# Fitting a nanobody to a HigA antidote protein

How does a binder cover an oily surface that also carries a charge? The target, a bacterial addiction module antidote protein of the HigA family, poses this problem at a site made of helices and loops. Phenylalanines, leucines and a valine lie near an aspartate and polar backbone groups, which generally need new partners when water is pushed away.

The target sequence is: MPIHPGETLHEDFMAPLGLSANQLAQMLEVPQNRVSEIVRGRRSVSADTALRLERAFGVSAQFWLNLQQQYDLILARRHAKGLKRIKPIAA

The starting nanobody is: QVQLVESGGALVQPGGSLRLSCAASGFTSSINAMRWYRQAPGKEREWVAGIFLKYNYKSYEDSVKGRFTISRDDARNTVYLQMNSLKPEDTAVYYCAAGNTGVSTSEKYVDYWGQGTQVTVSS

Residues are numbered sequentially along each chain, not by an antibody scheme. At the start, the binder's CDR2 loop meets target residues including Asp12, Phe13 and Phe63, while its CDR3 loop reaches Pro16, Leu17 and Phe57. Each variant is compared with the template, meaning the best design so far. All structures and outcomes here are computed predictions, and none has been tested in the laboratory.

## 1. S104M

What happens when S104M replaces a small polar side chain in CDR3 with a long, oily one? The modelled interface improves, and the edit enters the template. Ser104 has no lasting contact, whereas methionine grazes target Phe57, Gly58 and Val59.

Elsewhere, binder Phe52 gains packing on target Phe63, binder Thr101 reaches target Leu17, and binder Gly102 forms a backbone hydrogen bond with target Asp12. In exchange, binder Tyr55 loses its hydrogen bond to Asp12 and binder Val103 leaves Leu17. The benefit may lie as much in this resettling as in the methionine's own contacts.

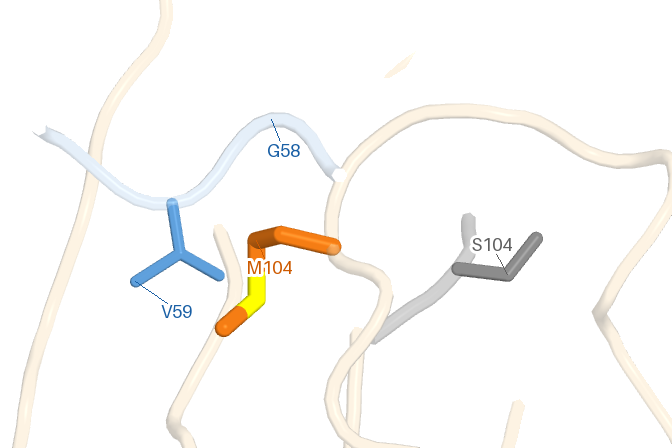
S104M is shown with the old side chain in gray, the new one in orange, and target Gly58 and Val59 in blue. Throughout, dashed lines are the polar contacts of just the one model drawn; some don't hold up in repeat predictions, and the text doesn't count them.

## 2. M104G

Can the same position do without a side chain, as in M104G? Predicted affinity is lower, so methionine stays. Glycine makes no steady contact, and the contacts just gained by binder Phe52, Thr101 and Gly102 disappear, although binder Tyr55 bonds to target Asp12 again. Taken with serine, this suggests that a longer side chain helps seat both loops.

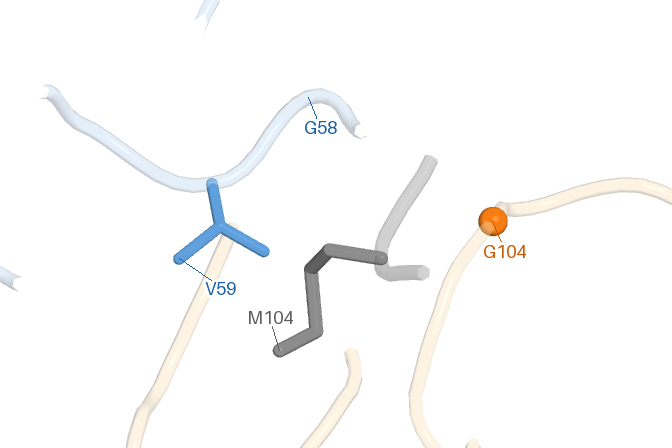
M104G is shown beside target Gly58 and Val59.

## 3. K54H

Does histidine serve in place of lysine in CDR2? With K54H, the modelled interface deteriorates sharply. Binder Lys54 forms a salt bridge with target Asp12, and the variant cannot be placed on the target with confidence. Histidine is shorter and mostly uncharged at neutral pH, so it probably cannot reproduce that pairing.

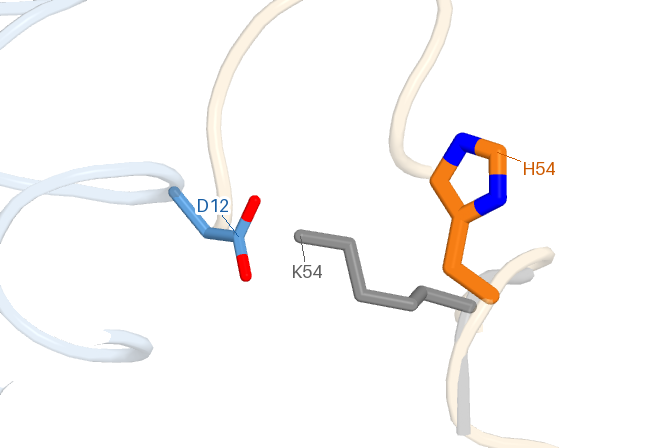
K54H is overlaid on the template's pose, with target Asp12 drawn.

## 4. T101E

How does CDR3 respond to the negative charge of T101E? Predicted affinity is much lower. Binder Thr101 rests against target Pro16 and Leu17, and with glutamate no reliable arrangement of the complex emerges. A carboxylate is costly to strip of water, and these nonpolar neighbours would offer it little in return.

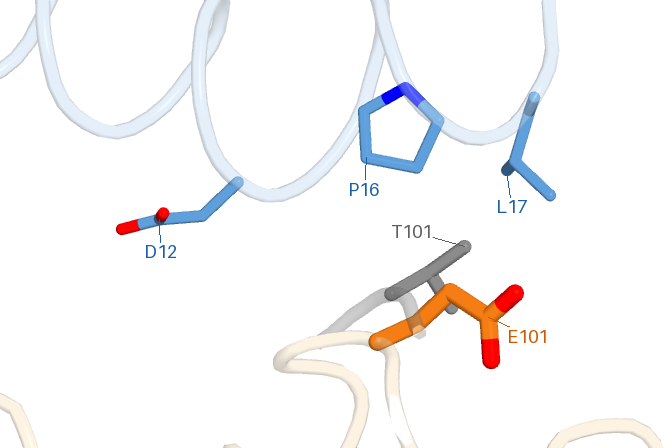
T101E appears with target Asp12, Pro16 and Leu17.

## 5. A33S

What comes of adding a hydroxyl group to CDR1 through A33S? Predicted affinity is higher, and serine joins Met104 in the template. Neither alanine nor serine is in steady contact with the target here, so the contacts do not explain the gain.

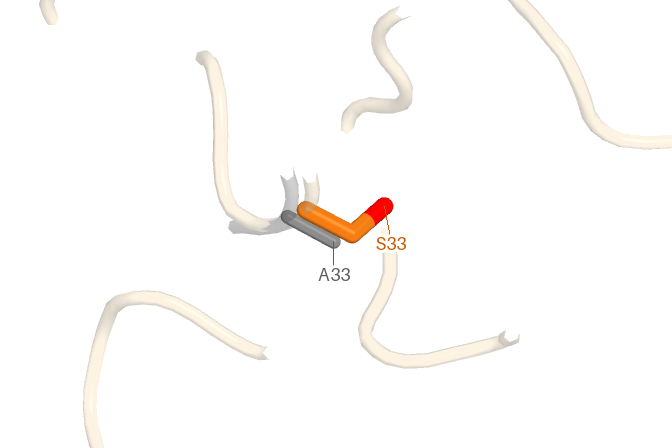
A33S is shown with no target residue close enough to draw.

## 6. Y57I

Can a branched aliphatic side chain replace an aromatic one in CDR2? Y57I makes the modelled interface deteriorate greatly. Binder Tyr57 lies against target Val59 and Phe63 and hydrogen bonds to the backbone of target Ser60. Isoleucine keeps only Phe63. New packing by binder Phe52 on Val59, and by binder Lys54 on target Asp12, evidently does not compensate.

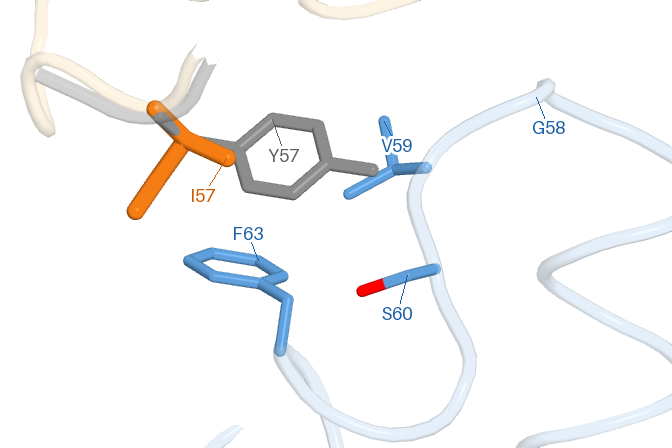
Y57I is drawn with target Gly58, Val59, Ser60 and Phe63.

## 7. Y57A

What if Y57A cuts that side chain down to a methyl group? Predicted affinity is about the same, and the template keeps tyrosine. Alanine also retains only target Phe63, while binder Phe52 and Met104 both settle against target Val59.

Losing the tyrosine's contacts therefore cannot alone explain the isoleucine result. Perhaps alanine leaves room for its neighbours to close in, whereas a branched side chain fills the space awkwardly.

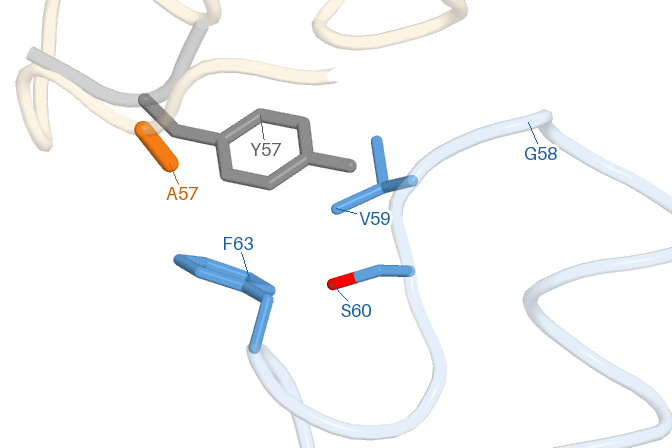
Y57A is drawn with target Gly58, Val59, Ser60 and Phe63.

## 8. G102L

What does G102L do by giving a CDR3 glycine a hydrophobic side chain? The modelled interface deteriorates. Leucine leans on target Asp12 and Phe13, but the glycine's backbone hydrogen bond with Asp12 is gone. Binder Asn32 and Phe52 also lose their hold on Asp12, and binder Val103 leaves Phe13. Although Phe52 gains target Val59 and binder Tyr55 bonds to Asp12, the added bulk seems to displace more than it contributes.

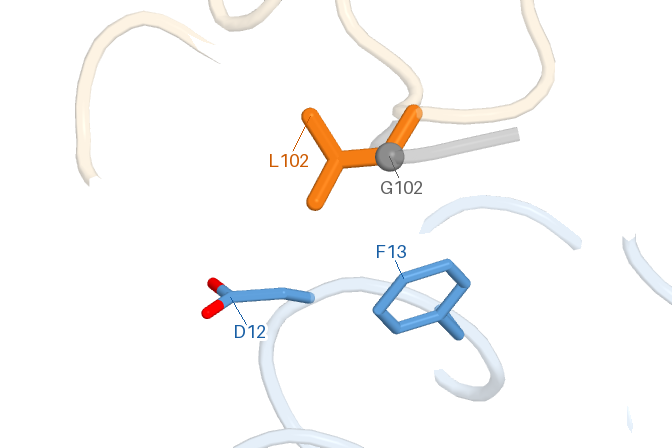
G102L is shown next to target Asp12 and Phe13.

## 9. T101R

Does a positive charge, introduced by T101R, fare differently from the earlier negative one? Predicted affinity is again far lower. Where threonine sits against target Pro16 and Leu17, arginine leaves the binder without a dependable placement. Since both charges do poorly, the position probably calls for a compact, neutral side chain.

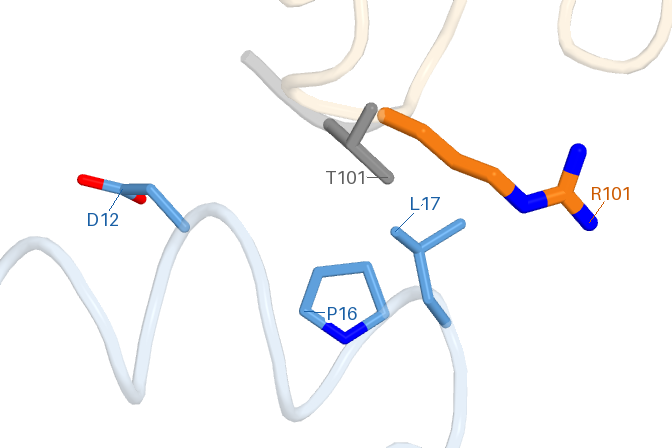
T101R appears with target Asp12, Pro16 and Leu17.

## 10. G102F

Would a flat ring suit CDR3, as in G102F? The modelled interface deteriorates. Phenylalanine meets target Phe13 but gives up the backbone hydrogen bond with target Asp12. On the binder, Asn32 loses Asp12, Phe52 loses target Phe63, and Val103 shifts from Phe13 to target Leu17, while Tyr55 gains a bond to Asp12. Like leucine, the ring appears to compete with Val103 and prevent a close backbone approach.

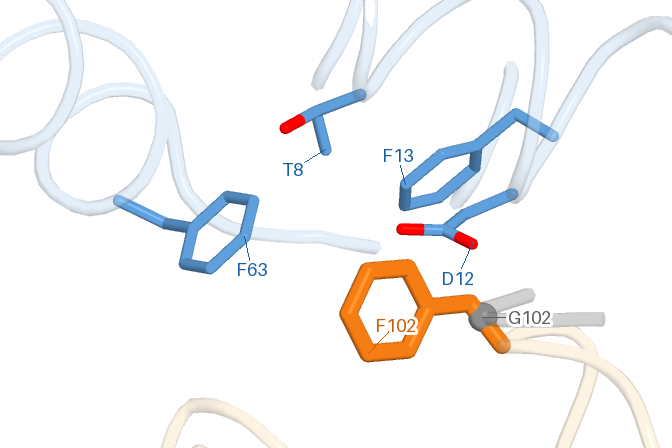
G102F is shown among target Thr8, Asp12, Phe13 and Phe63.

## 11. K54N

Is a neutral amide a workable substitute for the CDR2 lysine? K54N leaves predicted affinity much lower. The template's salt bridge with target Asp12 is no longer possible, and the binder's position becomes uncertain. Asparagine can donate hydrogen bonds, but it lacks both the charge and the reach of lysine.

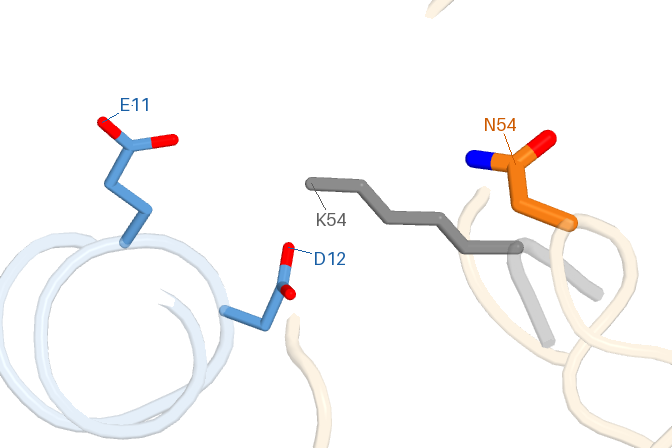
K54N is overlaid on the template's pose near target Glu11 and Asp12.

## 12. K54S

What about the smaller polar side chain of K54S? The modelled interface deteriorates severely. Again no convincing complex is predicted, and a short hydroxyl side chain seems unable to stand in for the lysine's ionic pairing with target Asp12.

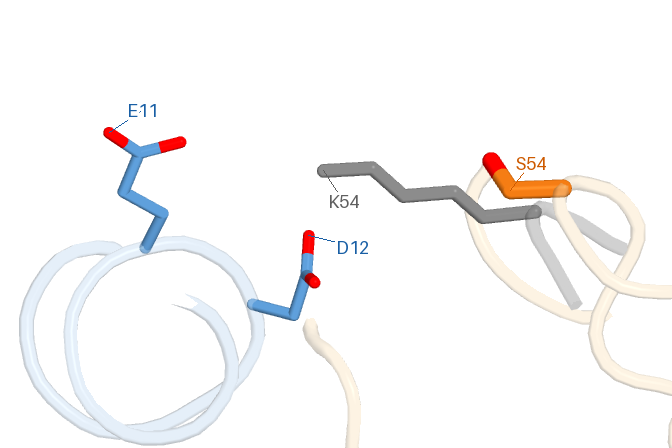
K54S is overlaid on the template's pose near target Glu11 and Asp12.

## 13. S59N

How does S59N, a modest enlargement of a polar CDR2 residue, turn out? Predicted affinity is lower. Binder Ser59 has no persistent contact, and asparagine only brushes target Gly58. Meanwhile, a backbone hydrogen bond between binder Met104 and target Phe57 is lost. The larger side chain may disturb how this stretch of the target sits against CDR3.

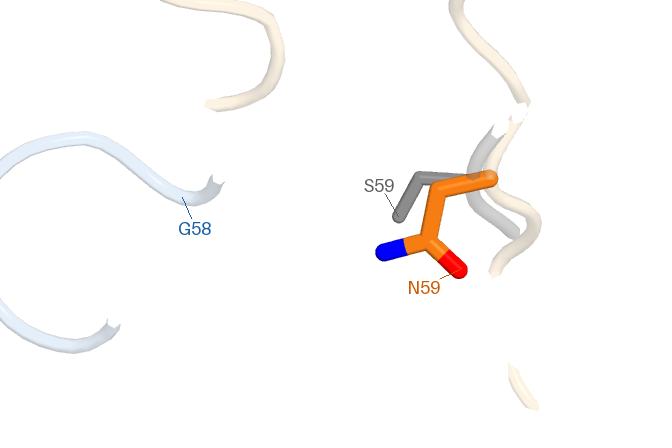
S59N is shown beside target Gly58.

## 14. Y55R

Can arginine take over from a CDR2 tyrosine in Y55R? The modelled interface deteriorates by a wide margin. Binder Tyr55 hydrogen bonds to target Thr8 and nestles against Thr8, Phe63 and Leu67. Arginine preserves the hydrogen bond and the Phe63 contact but loses the remaining packing. Binder Tyr57 also loses its bond to target Ser60, though binder Lys54 gains packing on target Asp12. This patch seems to need the ring's broad nonpolar face.

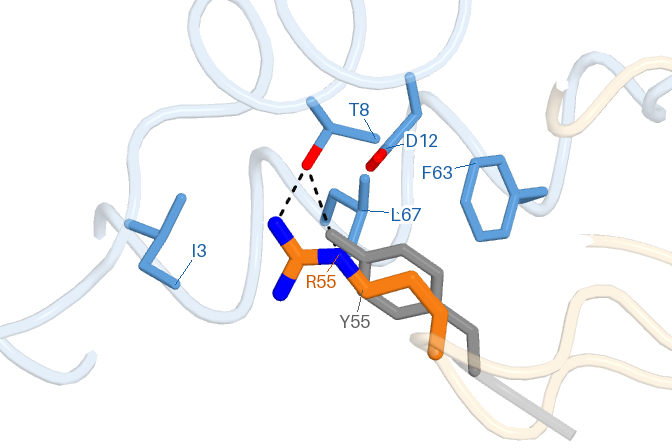
Y55R is shown among target Ile3, Thr8, Asp12, Phe63 and Leu67.

## 15. Y57L

Leucine branches farther from the backbone than isoleucine, so how does Y57L fare? Predicted affinity is lower, though the drop is smaller than with isoleucine. Leucine holds target Phe63 but loses target Val59 and the bond to target Ser60, while binder Lys54 adds packing on target Asp12. This fits the idea that branched bulk offers neither the contacts of tyrosine nor the room left by alanine.

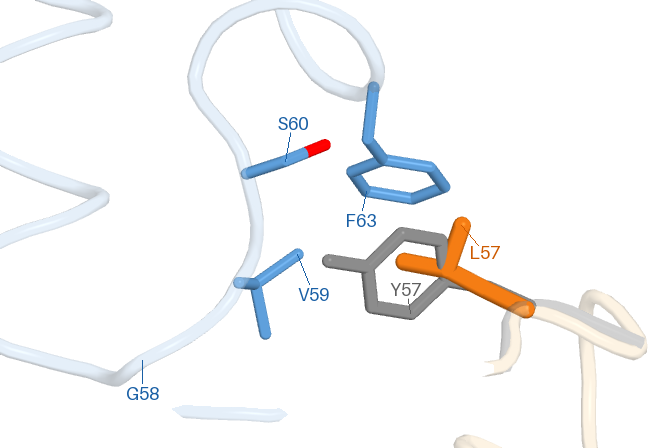
Y57L is drawn with target Gly58, Val59, Ser60 and Phe63.

## 16. Y109G

What follows when Y109G strips an aromatic side chain from CDR3? The modelled interface improves greatly, and glycine joins Ser33 and Met104 in the template. Binder Tyr109 rests on target Leu17, which glycine only skims, and binder Val103 loses its packing on target Phe57. These losses do not explain the gain. Glycine may relieve crowding or allow a more favorable loop shape, but that is conjecture.

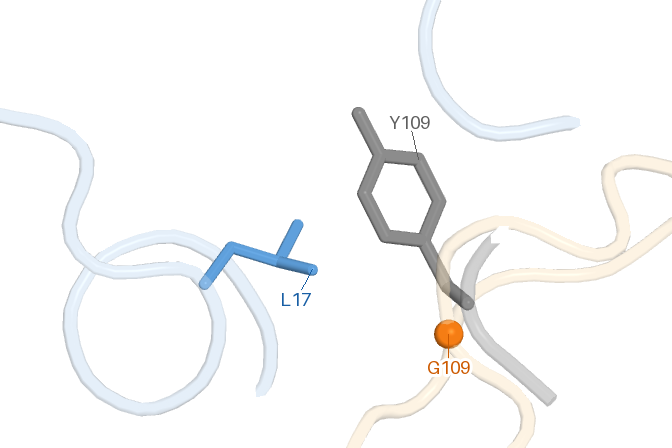
Y109G is shown beside target Leu17.

## 17. K54G

Does the new template accept a glycine in CDR2, through K54G? Predicted affinity is far lower. No side chain remains to pair with target Asp12, and the binder finds no well-defined position. Histidine, asparagine, serine and glycine all give this result, which points to the lost salt bridge as the shared cause.

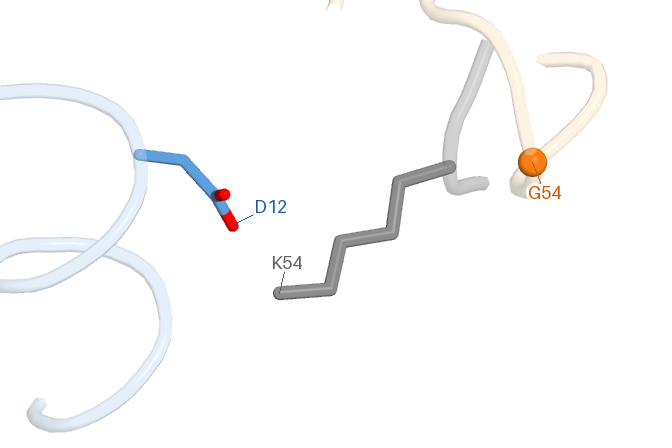
K54G is overlaid on the template's pose, with target Asp12 drawn.

## 18. Y57L

Does Y57L behave differently now that the binder carries Gly109? This time the modelled interface deteriorates steeply. In this template, Tyr57 lies against target Val59, Ser60 and Phe63 and bonds to the Ser60 backbone, while leucine keeps only Phe63. Binder Thr101 also trades its packing on target Leu17 for a hydrogen bond to the backbone of target Asp12. The cost of an edit can thus depend on the rest of the design.

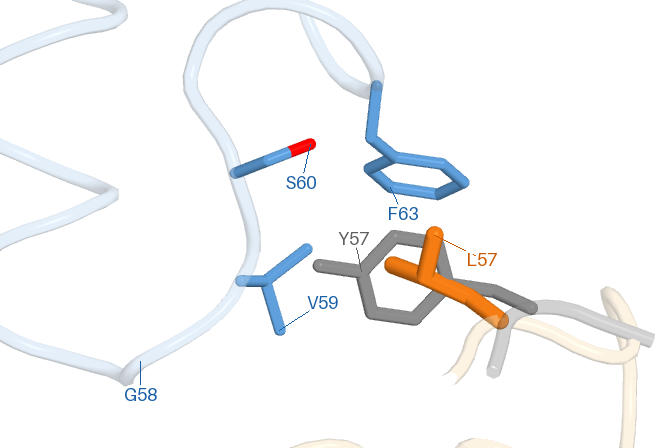
Y57L is again drawn with target Gly58, Val59, Ser60 and Phe63.

## 19. F52H

Can one ring replace another in CDR2, as in F52H? Predicted affinity is much lower. Binder Phe52 fits against target Asp12, Phe13 and Phe63, and with histidine the complex has no trustworthy geometry. A smaller, more polar ring is probably a poor partner for the target's phenylalanines.

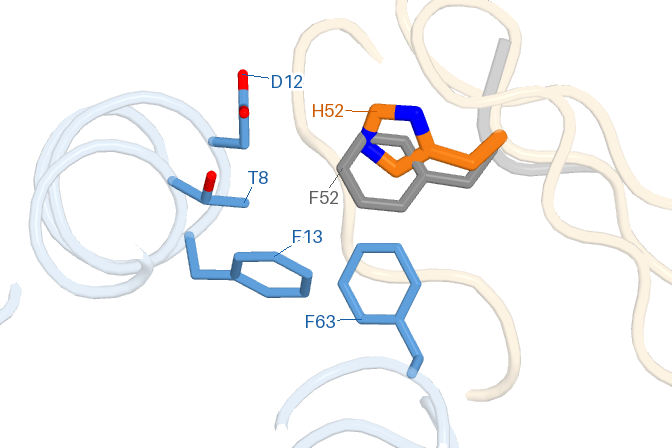
F52H is overlaid on the template's pose among target Thr8, Asp12, Phe13 and Phe63.

## What this target asks of a binder

The best design of the series carries A33S/S104M/Y109G. Its predicted affinity is much higher than that of the start, and its interface is modelled with confidence.

Its sequence is: QVQLVESGGALVQPGGSLRLSCAASGFTSSINSMRWYRQAPGKEREWVAGIFLKYNYKSYEDSVKGRFTISRDDARNTVYLQMNSLKPEDTAVYYCAAGNTGVMTSEKGVDYWGQGTQVTVSS

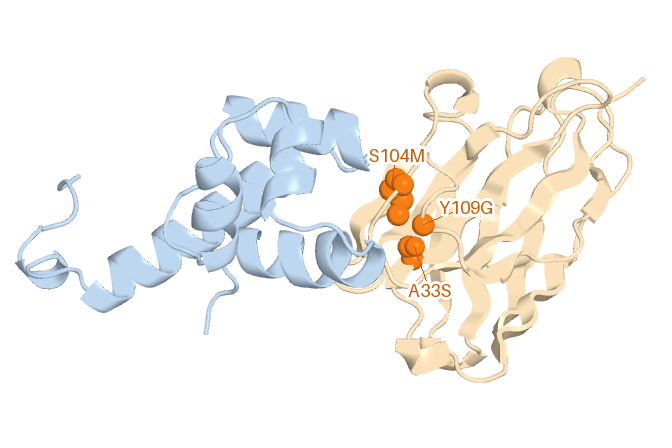
The whole final complex is shown with the target in pale blue, the binder in pale orange, and the side chains that differ from the start as orange spheres.

The predictions favor a binder that gives target Asp12 polar partners and covers the oily surface around it. On the binder, Lys54 supplies the salt bridge, Asn32 a hydrogen bond, and Gly102 a close backbone pairing. The binder's aromatic Phe52, Tyr55 and Tyr57 gather around target Phe63, with the tyrosines also bonding to target Thr8 and Ser60. Alanine is tolerated at binder position 57, at least in the template that still has Tyr109.

In CDR3, the predictions favor a compact, neutral Thr101 against target Pro16 and Leu17, Val103 against target Phe13, and a long Met104 beside target Phe57 and Gly58. They also prefer serine at binder position 33 and glycine at 109, for reasons the contacts leave open. The binder changes they argue against are removing the long, positive side chain at 54, putting a polar ring at 52 or arginine at 55, placing branched aliphatic residues at 57 or asparagine at 59, introducing a long charged residue at 101, and adding bulk at 102.